The target is a RimI-like enzyme from Murimonas intestini, annotated as an acetylase of ribosomal protein S18.

Target sequence: MEHFIRRMRPEDYDGVNILMTILHEVHATNRPDLFKPALAPYDLEEFSGLLEDSSRIAYVAEMSGKIAGLCMASIHYPAENPITYQIPYAYITDLCVLPSCQKQGIGKMLFTHMEDFVKSLGIRQISLKVWAFNSSALSFYEDMGFSPRSYIMEKDL

The binder is a 63-residue minibinder, and its starting design cannot be placed on the target with confidence.

Starting binder sequence: MSEEEKIEEARRQIAELIEELRKIDPSLAEALARYVERFAKVQGPEETVAPLQAFVKRVKAYN

Co-folded model of the target and the binder:
């Protein structure tokens, strides 16, 4: 039986690179002072390392044998220190859906699948970073129940 | 061929590659067309051809 959401696999390389190019385009277009353009964010060796990293979780949405979207996260168990509680958390590093597949609920399906997995680990906190220019991503995550925790401020001199 | 002619040739190749992409996946081409133009402005048109060729080849192989 074929799954709609599944773990990322080595043969997904081309689809993942296409999706990561789209995701990078958003940043590089909106902050060309910070992000150089790129058309191949991963080489095969970097991709294999991502898949072998046991602290990383990667899902894809497969439609008609092709990758329509991805969601990646890292799992963190912070070290004890005297002034903070050690609270395990998941950090969403990437979430992207092909333009032709958008507005079909695929982003929510990917996130919900990741959320369920993170809960199954006993983890009760998920965090992420959204750039201020990315209003569509901000709206999406607010709909998923996120709220701002802190701000990184900048000033040009 | 002059430097100006080399740049114009690279621009023609970029346009052709974008049209190839549009034939394979119109939505993807629409999403990335301006990004490719920005890549060419930042890196130079000549430096854009090979990476764009590789990207289009990847999209063809994936479809």
């Amino acid at each position: 039986m074929e799954h709609f959401i599944r773990r990322m696999r080595p043969e997904d390389y081309d689809g993942v690179n296409i999706l990561m190019t789209i995701l990078h385009e958003v940043h590089a277009t909106n902050r060309p002072d910070l992000f150089k353009p790129a058309l191949a964010p991963y080489d095969l060796e970097e991709f294999s390392g991502l898949l072998e990293d046991s602290s990383r979780i990667a899902y894809v949405a497969e439609m008609s044998g092709k990758i329509a979207g991805l969601c990646m996260a890292s799992i963190h168990y912070p070290a004890e220190n005297p002034i903070t509680y050690q609270i395990p958390y998941a950090y969403i590093t990437d979430l992207c859906v092909l333009p032709s597949c958008q507005k079909q609920g695929i982003g929510k399906m990917l996130f919900t699948h990741m959320e369920d997995f993170v809960k199954s680990l006993g983890i009760r906190q998920i965090s992420l970073k959204v750039w201020a220019f990315n209003s569509s991503a901000l709206s999406f995550y607010e709909d998923m129940g996120f709220s701002p925790r802190s701000y990184i401020m900048e000033k040009d001199l | 061929m002059s430097e100006e002619e080399k740049i114009e040739e690279a621009r023609r190749q970029i346009a052709e590659l974008i049209e190839e992409l549009r034939k394979i996946d119109p939505s993807l081409a629409e999403a990335l067309a301006r990004y490719v133009e920005r890549f060419a402005k930042v890196q130079g048109p000549e430096e854009t051809v090979a990476p764009l060729q590789a990207f289009v080849k990847r999209v063809k192989a994936y479809n």

The target's site comprises a helical stretch from Asp14 to Thr29, the following loop from Pro32 to Ala40, the strand residues Lys66 and Ile67, and the helical residues Pro99 and Ser100. All structures and effects on binding described here come from computation, not experiment. Every substitution is in the binder, and each variant is made from and compared with the reference, the best design up to that point.

## Variant 1: Tyr35Lys and Asn63Gln

With Tyr35Lys and Asn63Gln in place, the binder is predicted to underperform the reference. The first puts a positive charge in place of a ring in helix 2, and the second lengthens the terminal residue. Neither design has a reliable pose, so contacts cannot explain the difference.

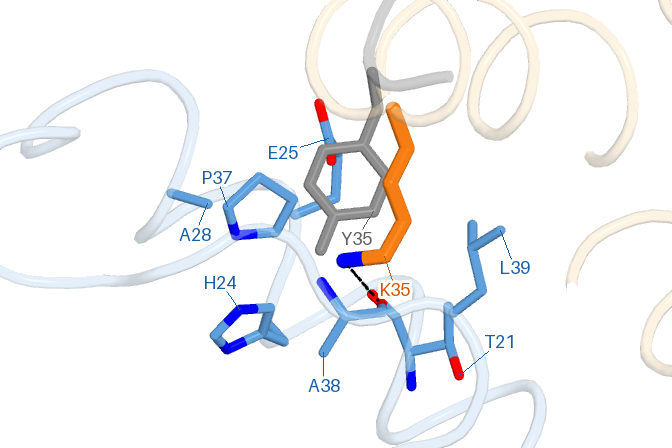
Tyr35Lys is shown with target Glu25, Pro37 and Leu39, with the old side chain in gray, the new one in orange and target residues in blue. The close-ups each come from a single predicted structure, whose polar contacts are dashed; the text counts only contacts that most of the models share.

## Variant 2: Ala31Val and Arg38Leu

Scoring Ala31Val with Arg38Leu suggests better binding to the target, and both are carried forward. A credible pose now emerges, with Val31 against target Glu25 and Leu38 against target Ala28 and Pro37. The added nonpolar surface plausibly helps seat helix 2, although the two contributions cannot be separated.

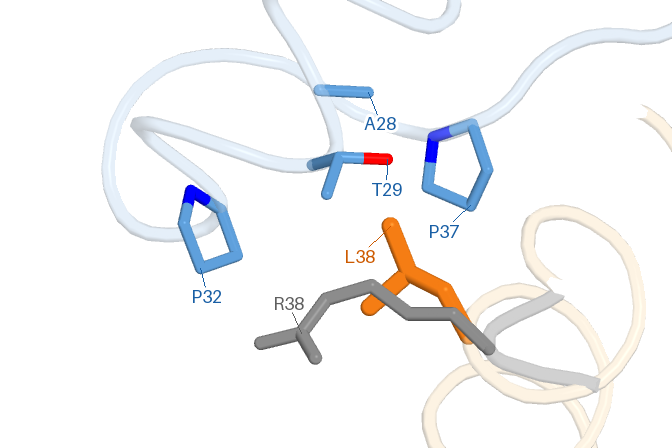
Arg38Leu is shown with target Ala28, Thr29, Pro32 and Pro37.

## Variant 3: Arg58Lys and Asn63Ser

The complex bearing Arg58Lys and Asn63Ser is likely looser than that of the reference. In helix 3, Arg58 lies against target Asp14, Asn17 and Ile18 and forms a salt bridge with Asp14. Lysine retains only the packing on Asp14, while residue 63 grazes target Lys66 in both designs. This points to the loss of arginine's reach and broad charged tip as the probable cost.

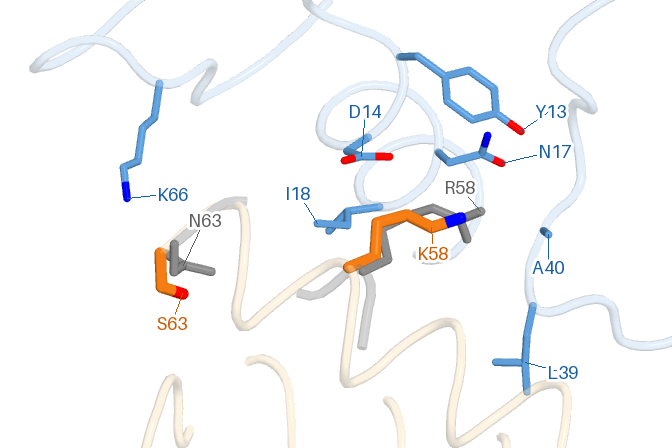
Arg58Lys and Asn63Ser are shown with target Asp14, Asn17, Ile18 and Lys66.

## Variant 4: Pro51Tyr

With Pro51Tyr in place, the binder is expected to fall short of the reference. Pro51, in helix 3, rests on target Leu39, whereas the tyrosine variant has no dependable pose. The larger ring may not fit there.

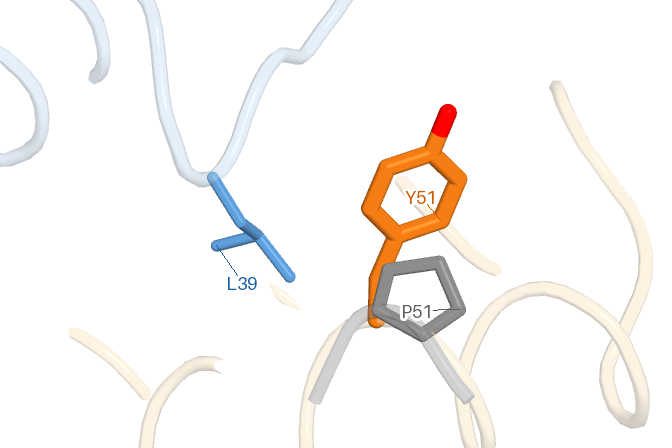
Pro51Tyr is shown with target Leu39.

## Variant 5: Leu32Trp and Tyr62Pro

Scoring Leu32Trp with Tyr62Pro suggests much poorer binding, and the pose becomes uncertain. In the reference, Leu32 only brushes target Leu39, while Tyr62 covers target Gly15, Ile18, Lys66 and Ile67 and hydrogen-bonds to the Ile67 backbone. Tryptophan could crowd helix 2, proline could disrupt the end of helix 3, or both.

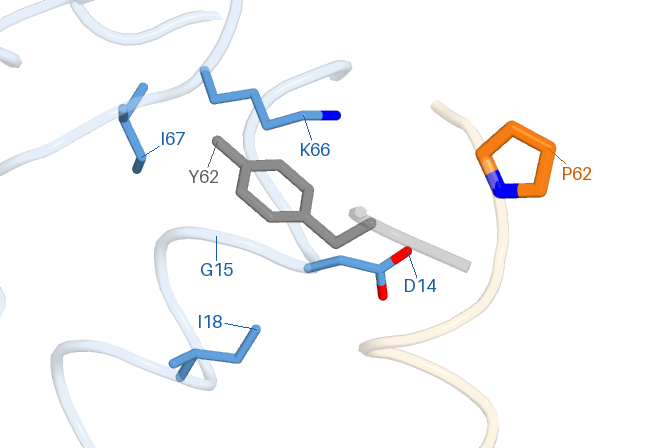
Tyr62Pro, laid onto the reference pose, is shown with target Gly15, Ile18, Lys66 and Ile67.

## Variant 6: Tyr35Met and Tyr62Gln

The complex bearing Tyr35Met and Tyr62Gln is likely tighter than that of the reference, and this variant replaces it. Tyr35 packs against target Thr21, Glu25, Pro37, Ala38 and Leu39 and hydrogen-bonds to the Ala38 backbone. Met35 gives up that bond, Thr21 and Leu39, but reaches target His24 and Ala28. Gln62 leaves target Gly15 and Ile18 while keeping Lys66, Ile67 and the backbone hydrogen bond.

Elsewhere, binder Asp25 gains a hydrogen bond to target Ser100 as binder Ser27 leaves it, and binder Val31 and Arg34 settle on target Ile22 and Glu25, respectively. Flexible methionine may fit better between the target's helix and loop, but neither substitution is tested alone.

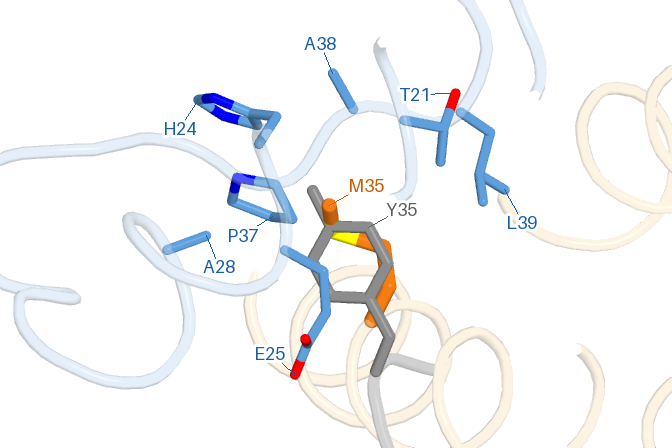
Tyr35Met is shown with target His24, Glu25, Ala28, Pro37 and Ala38.

## Variant 7: Val36Ala and Lys57Arg

With Val36Ala and Lys57Arg in place, the binder is predicted to do worse than the reference. Val36, in helix 2, touches target Leu39, which alanine no longer reaches, although binder Met35 picks up that contact. Residue 57 has no lasting target contact in either form, making the loss of valine the likelier cause.

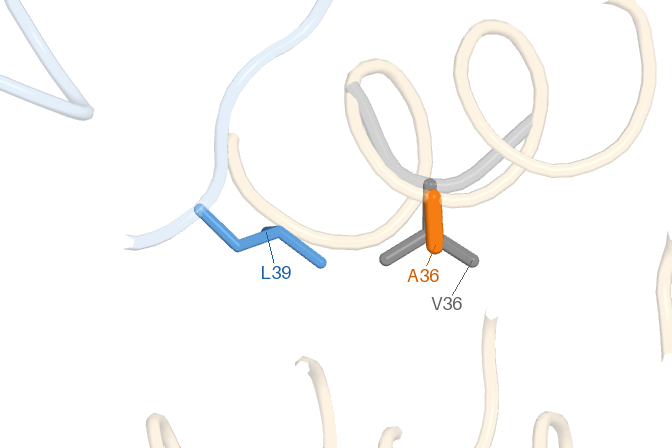
Val36Ala is shown with target Leu39.

## Variant 8: Ile7Ala and Gln43Tyr

Scoring Ile7Ala with Gln43Tyr suggests poorer binding. Tyr43 reaches target Pro37 where glutamine made no stable contact, but binder Met35 loses target Ala38. Residue 7, in helix 1, stays off the target, so any cost of shortening it would presumably arise within the binder's fold.

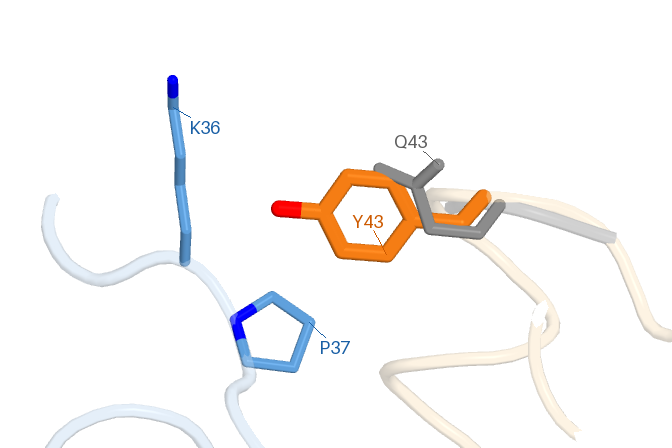
Gln43Tyr is shown with target Lys36 and Pro37.

## Variant 9: Phe55Met and Gln62Leu

The complex bearing Phe55Met and Gln62Leu is likely about as tight as that of the reference, which is retained. Residue 55, in helix 3, moves from target Ile18 and Thr21 to Leu39, while binder Leu32 and Met35 take up Thr21. Leu62 trades target Lys66 and Ile67, including the hydrogen bond, for Asp14, Gly15 and Ile18. The new packing appears to offset what is lost.

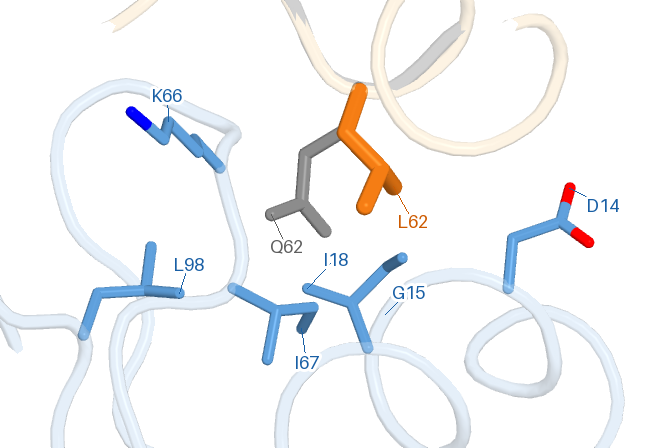
Gln62Leu is shown with target Asp14, Gly15, Ile18, Lys66 and Ile67.

## Variant 10: Leu32Thr and Leu52Ala

With Leu32Thr and Leu52Ala in place, the binder is predicted to match the reference, and neither is kept. Both positions skim target Leu39 before and after, and residue 32 loses a faint contact with target Thr21. Binder Met35 and Phe55 gain packing on Leu39, perhaps compensating for the smaller side chains.

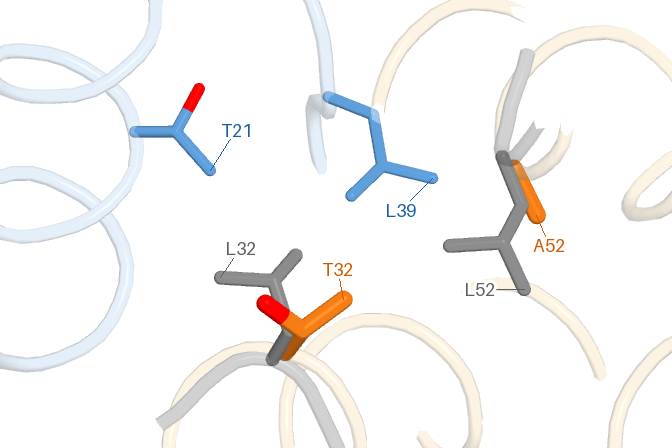
Leu32Thr and Leu52Ala are shown with target Thr21 and Leu39.

## Variant 11: Phe55His

Scoring Phe55His suggests far poorer binding. Histidine keeps phenylalanine's contacts with target Ile18 and Thr21 and even adds a hydrogen bond to the target Leu39 backbone. Because methionine is tolerated here in variant 9, the position seems to need nonpolar character more than a ring. The new bond may not repay the cost of stripping water from histidine.

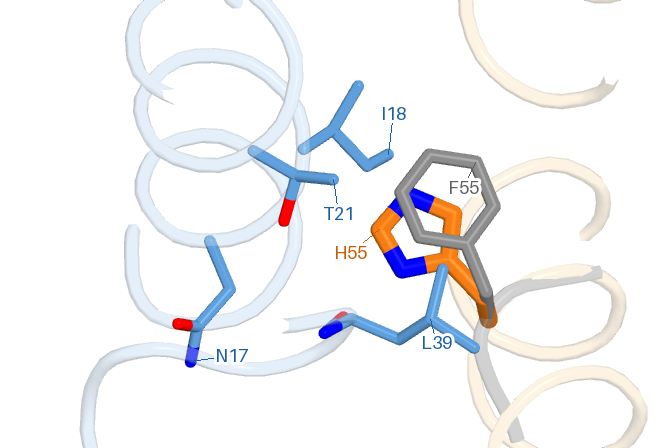
Phe55His is shown with target Asn17, Ile18, Thr21 and Leu39.

## Variant 12: Ala33Glu

The complex bearing Ala33Glu is likely tighter than that of the reference, and the substitution is adopted. Neither side chain at this helix 2 position consistently touches the target, so the contacts leave the gain unexplained.

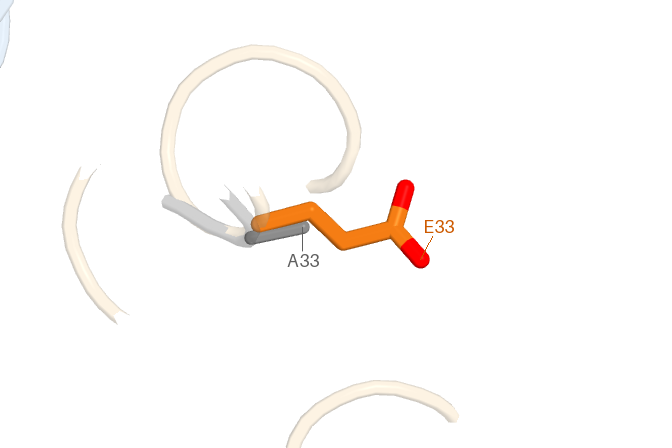
Ala33Glu is shown with no target residue close enough to be drawn.

## Variant 13: Leu32Met and Arg34Gln

With Leu32Met and Arg34Gln in place, the binder is predicted to fall far below the reference, and its pose is unreliable. Leu32 makes only marginal contact with target Thr21 and Leu39, but Arg34 packs against target Glu25 and forms a salt bridge with it. Neutral glutamine cannot supply that charge pair, a plausible cause, though methionine may contribute.

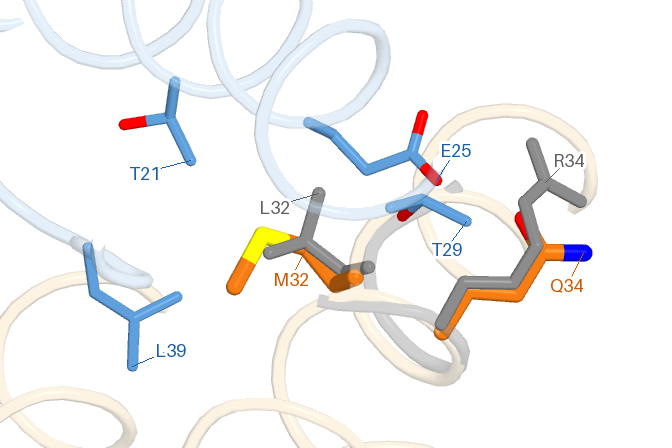
Arg34Gln and Leu32Met, laid onto the reference pose, are shown with target Thr21, Glu25, Thr29 and Leu39.

## Variant 14: Leu38Tyr and Phe39Glu

Scoring Leu38Tyr with Phe39Glu suggests much weaker binding. Tyr38 keeps target Ala28 and Pro37, adds Pro32, and hydrogen-bonds to the backbone of target Pro32 and Phe35. However, binder Phe39 covers target Pro37, Ala38 and Leu39, and glutamate retains only Pro37. Placing a charge against this nonpolar loop probably outweighs anything tyrosine adds.

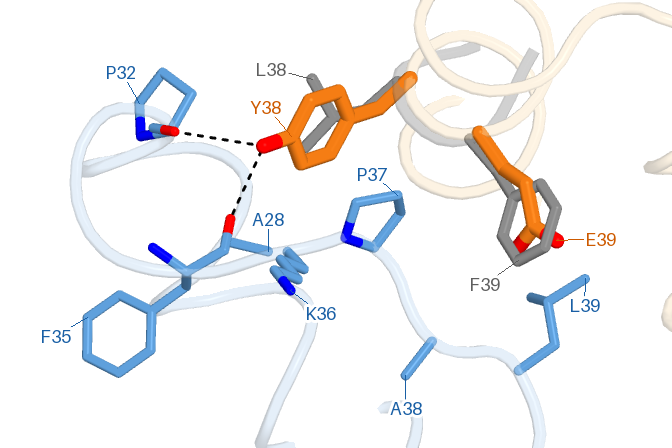
Leu38Tyr and Phe39Glu are shown with target Ala28, Pro32, Phe35, Pro37, Ala38 and Leu39.

## Variant 15: Leu52Gln

The complex bearing Leu52Gln is likely far looser than that of the reference, and no clear pose is found. Leu52 scarcely meets target Leu39, and alanine is tolerated in variant 10, so lost contact is a poor explanation. A polar amide may instead disturb the nonpolar packing around helix 3.

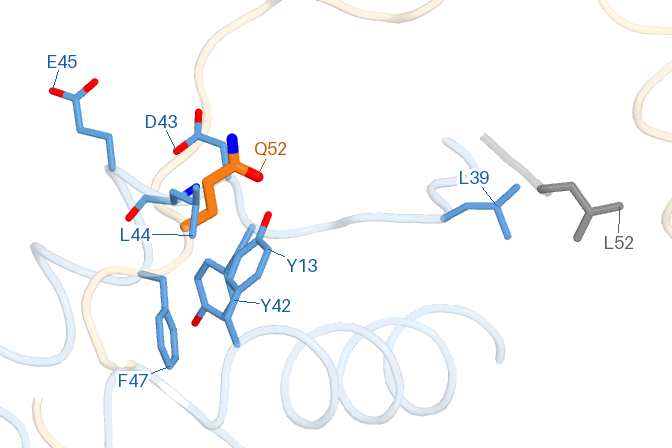
Leu52Gln, laid onto the reference pose, is shown with target Tyr13, Leu39, Tyr42 and Leu44.

## Variant 16: Met35Ser and Phe39Glu

With Met35Ser and Phe39Glu in place, the binder is expected to underperform the reference by a wide margin. Serine keeps target Glu25 but loses His24, Ala28, Pro37 and Ala38, and Glu39 also loses target Ala38. Binder Leu28 leaves target Ile18, and binder Val31 shifts from target Ile22 and Glu25 to Pro99. Removing two large nonpolar side chains seems to unseat helix 2.

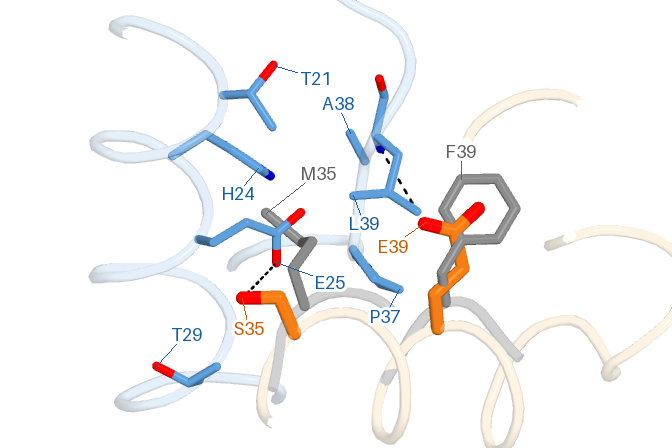
Met35Ser and Phe39Glu are shown with target His24, Glu25, Pro37, Ala38 and Leu39.

## Variant 17: Lys57Arg

Scoring Lys57Arg alone suggests essentially unchanged binding, and the reference stands. The charge is conserved, and neither residue engages the target steadily. This supports Val36Ala as the source of the loss in variant 7.

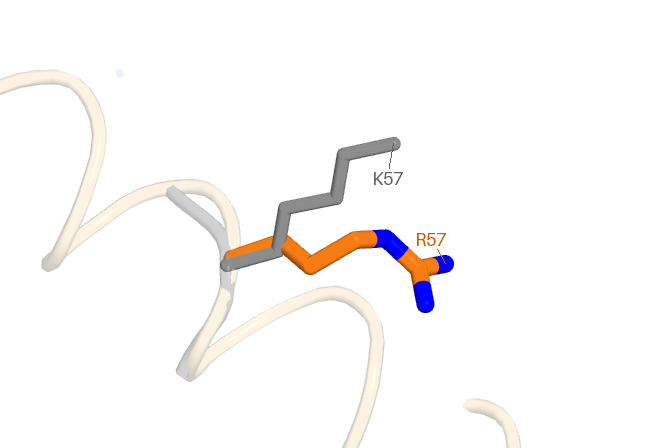
Lys57Arg is shown with no target residue near enough to be drawn.

## Variant 18: Leu32Ile

The complex bearing Leu32Ile is likely tighter than that of the reference, and the substitution is kept. Like leucine, isoleucine only grazes target Thr21 and Leu39. However, binder Met35 gains target Leu39, and binder Gln62 exchanges target Lys66 for Gly15. The different branching may adjust how the helices sit, but these shifts do not clearly explain the gain.

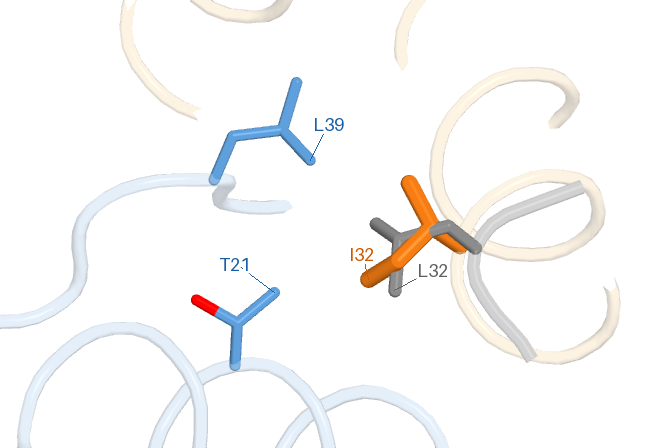
Leu32Ile is shown with target Thr21 and Leu39.

## The final design

Variant 18 is the best design overall, carrying Ala31Val, Leu32Ile, Ala33Glu, Tyr35Met, Arg38Leu and Tyr62Gln. It has a confidently modelled interface and is predicted to bind far better than the starting design.

Final binder sequence: MSEEEKIEEARRQIAELIEELRKIDPSLAEVIERMVELFAKVQGPEETVAPLQAFVKRVKAQN

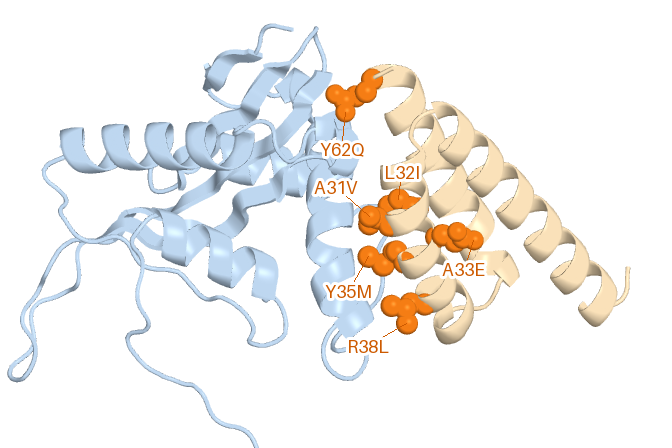
The whole final complex is shown with the target in pale blue, the binder in pale orange and the side chains that differ from the start as orange spheres.

The predictions favor nonpolar coverage of the target's Pro37–Leu39 loop and the neighboring helix. On binder helix 2, Met35 spans both, supported by Val36, Leu38 and Phe39, while Leu28 and Val31 meet target Ile22. On helix 3, they favor compact Pro51 against target Leu39 and a large nonpolar residue at 55 near target Ile18 and Thr21. Around this patch, they favor arginine at binder 34, paired with target Glu25, and at 58, alongside target Asp14, Asn17 and Ile18. Binder position 62 appears to accept glutamine or leucine, and the models prefer isoleucine at 32 and glutamate at 33 for reasons that remain unclear.

The predictions disfavor histidine at binder position 55, glutamine at 52, tyrosine at 51 and probably alanine at 36. On the less direct evidence of paired substitutions, they also disfavor glutamate at 39, serine or lysine at 35, proline at 62 and replacement of either interface arginine. In these models, an added hydrogen bond does not make up for putting a polar group into the nonpolar patch.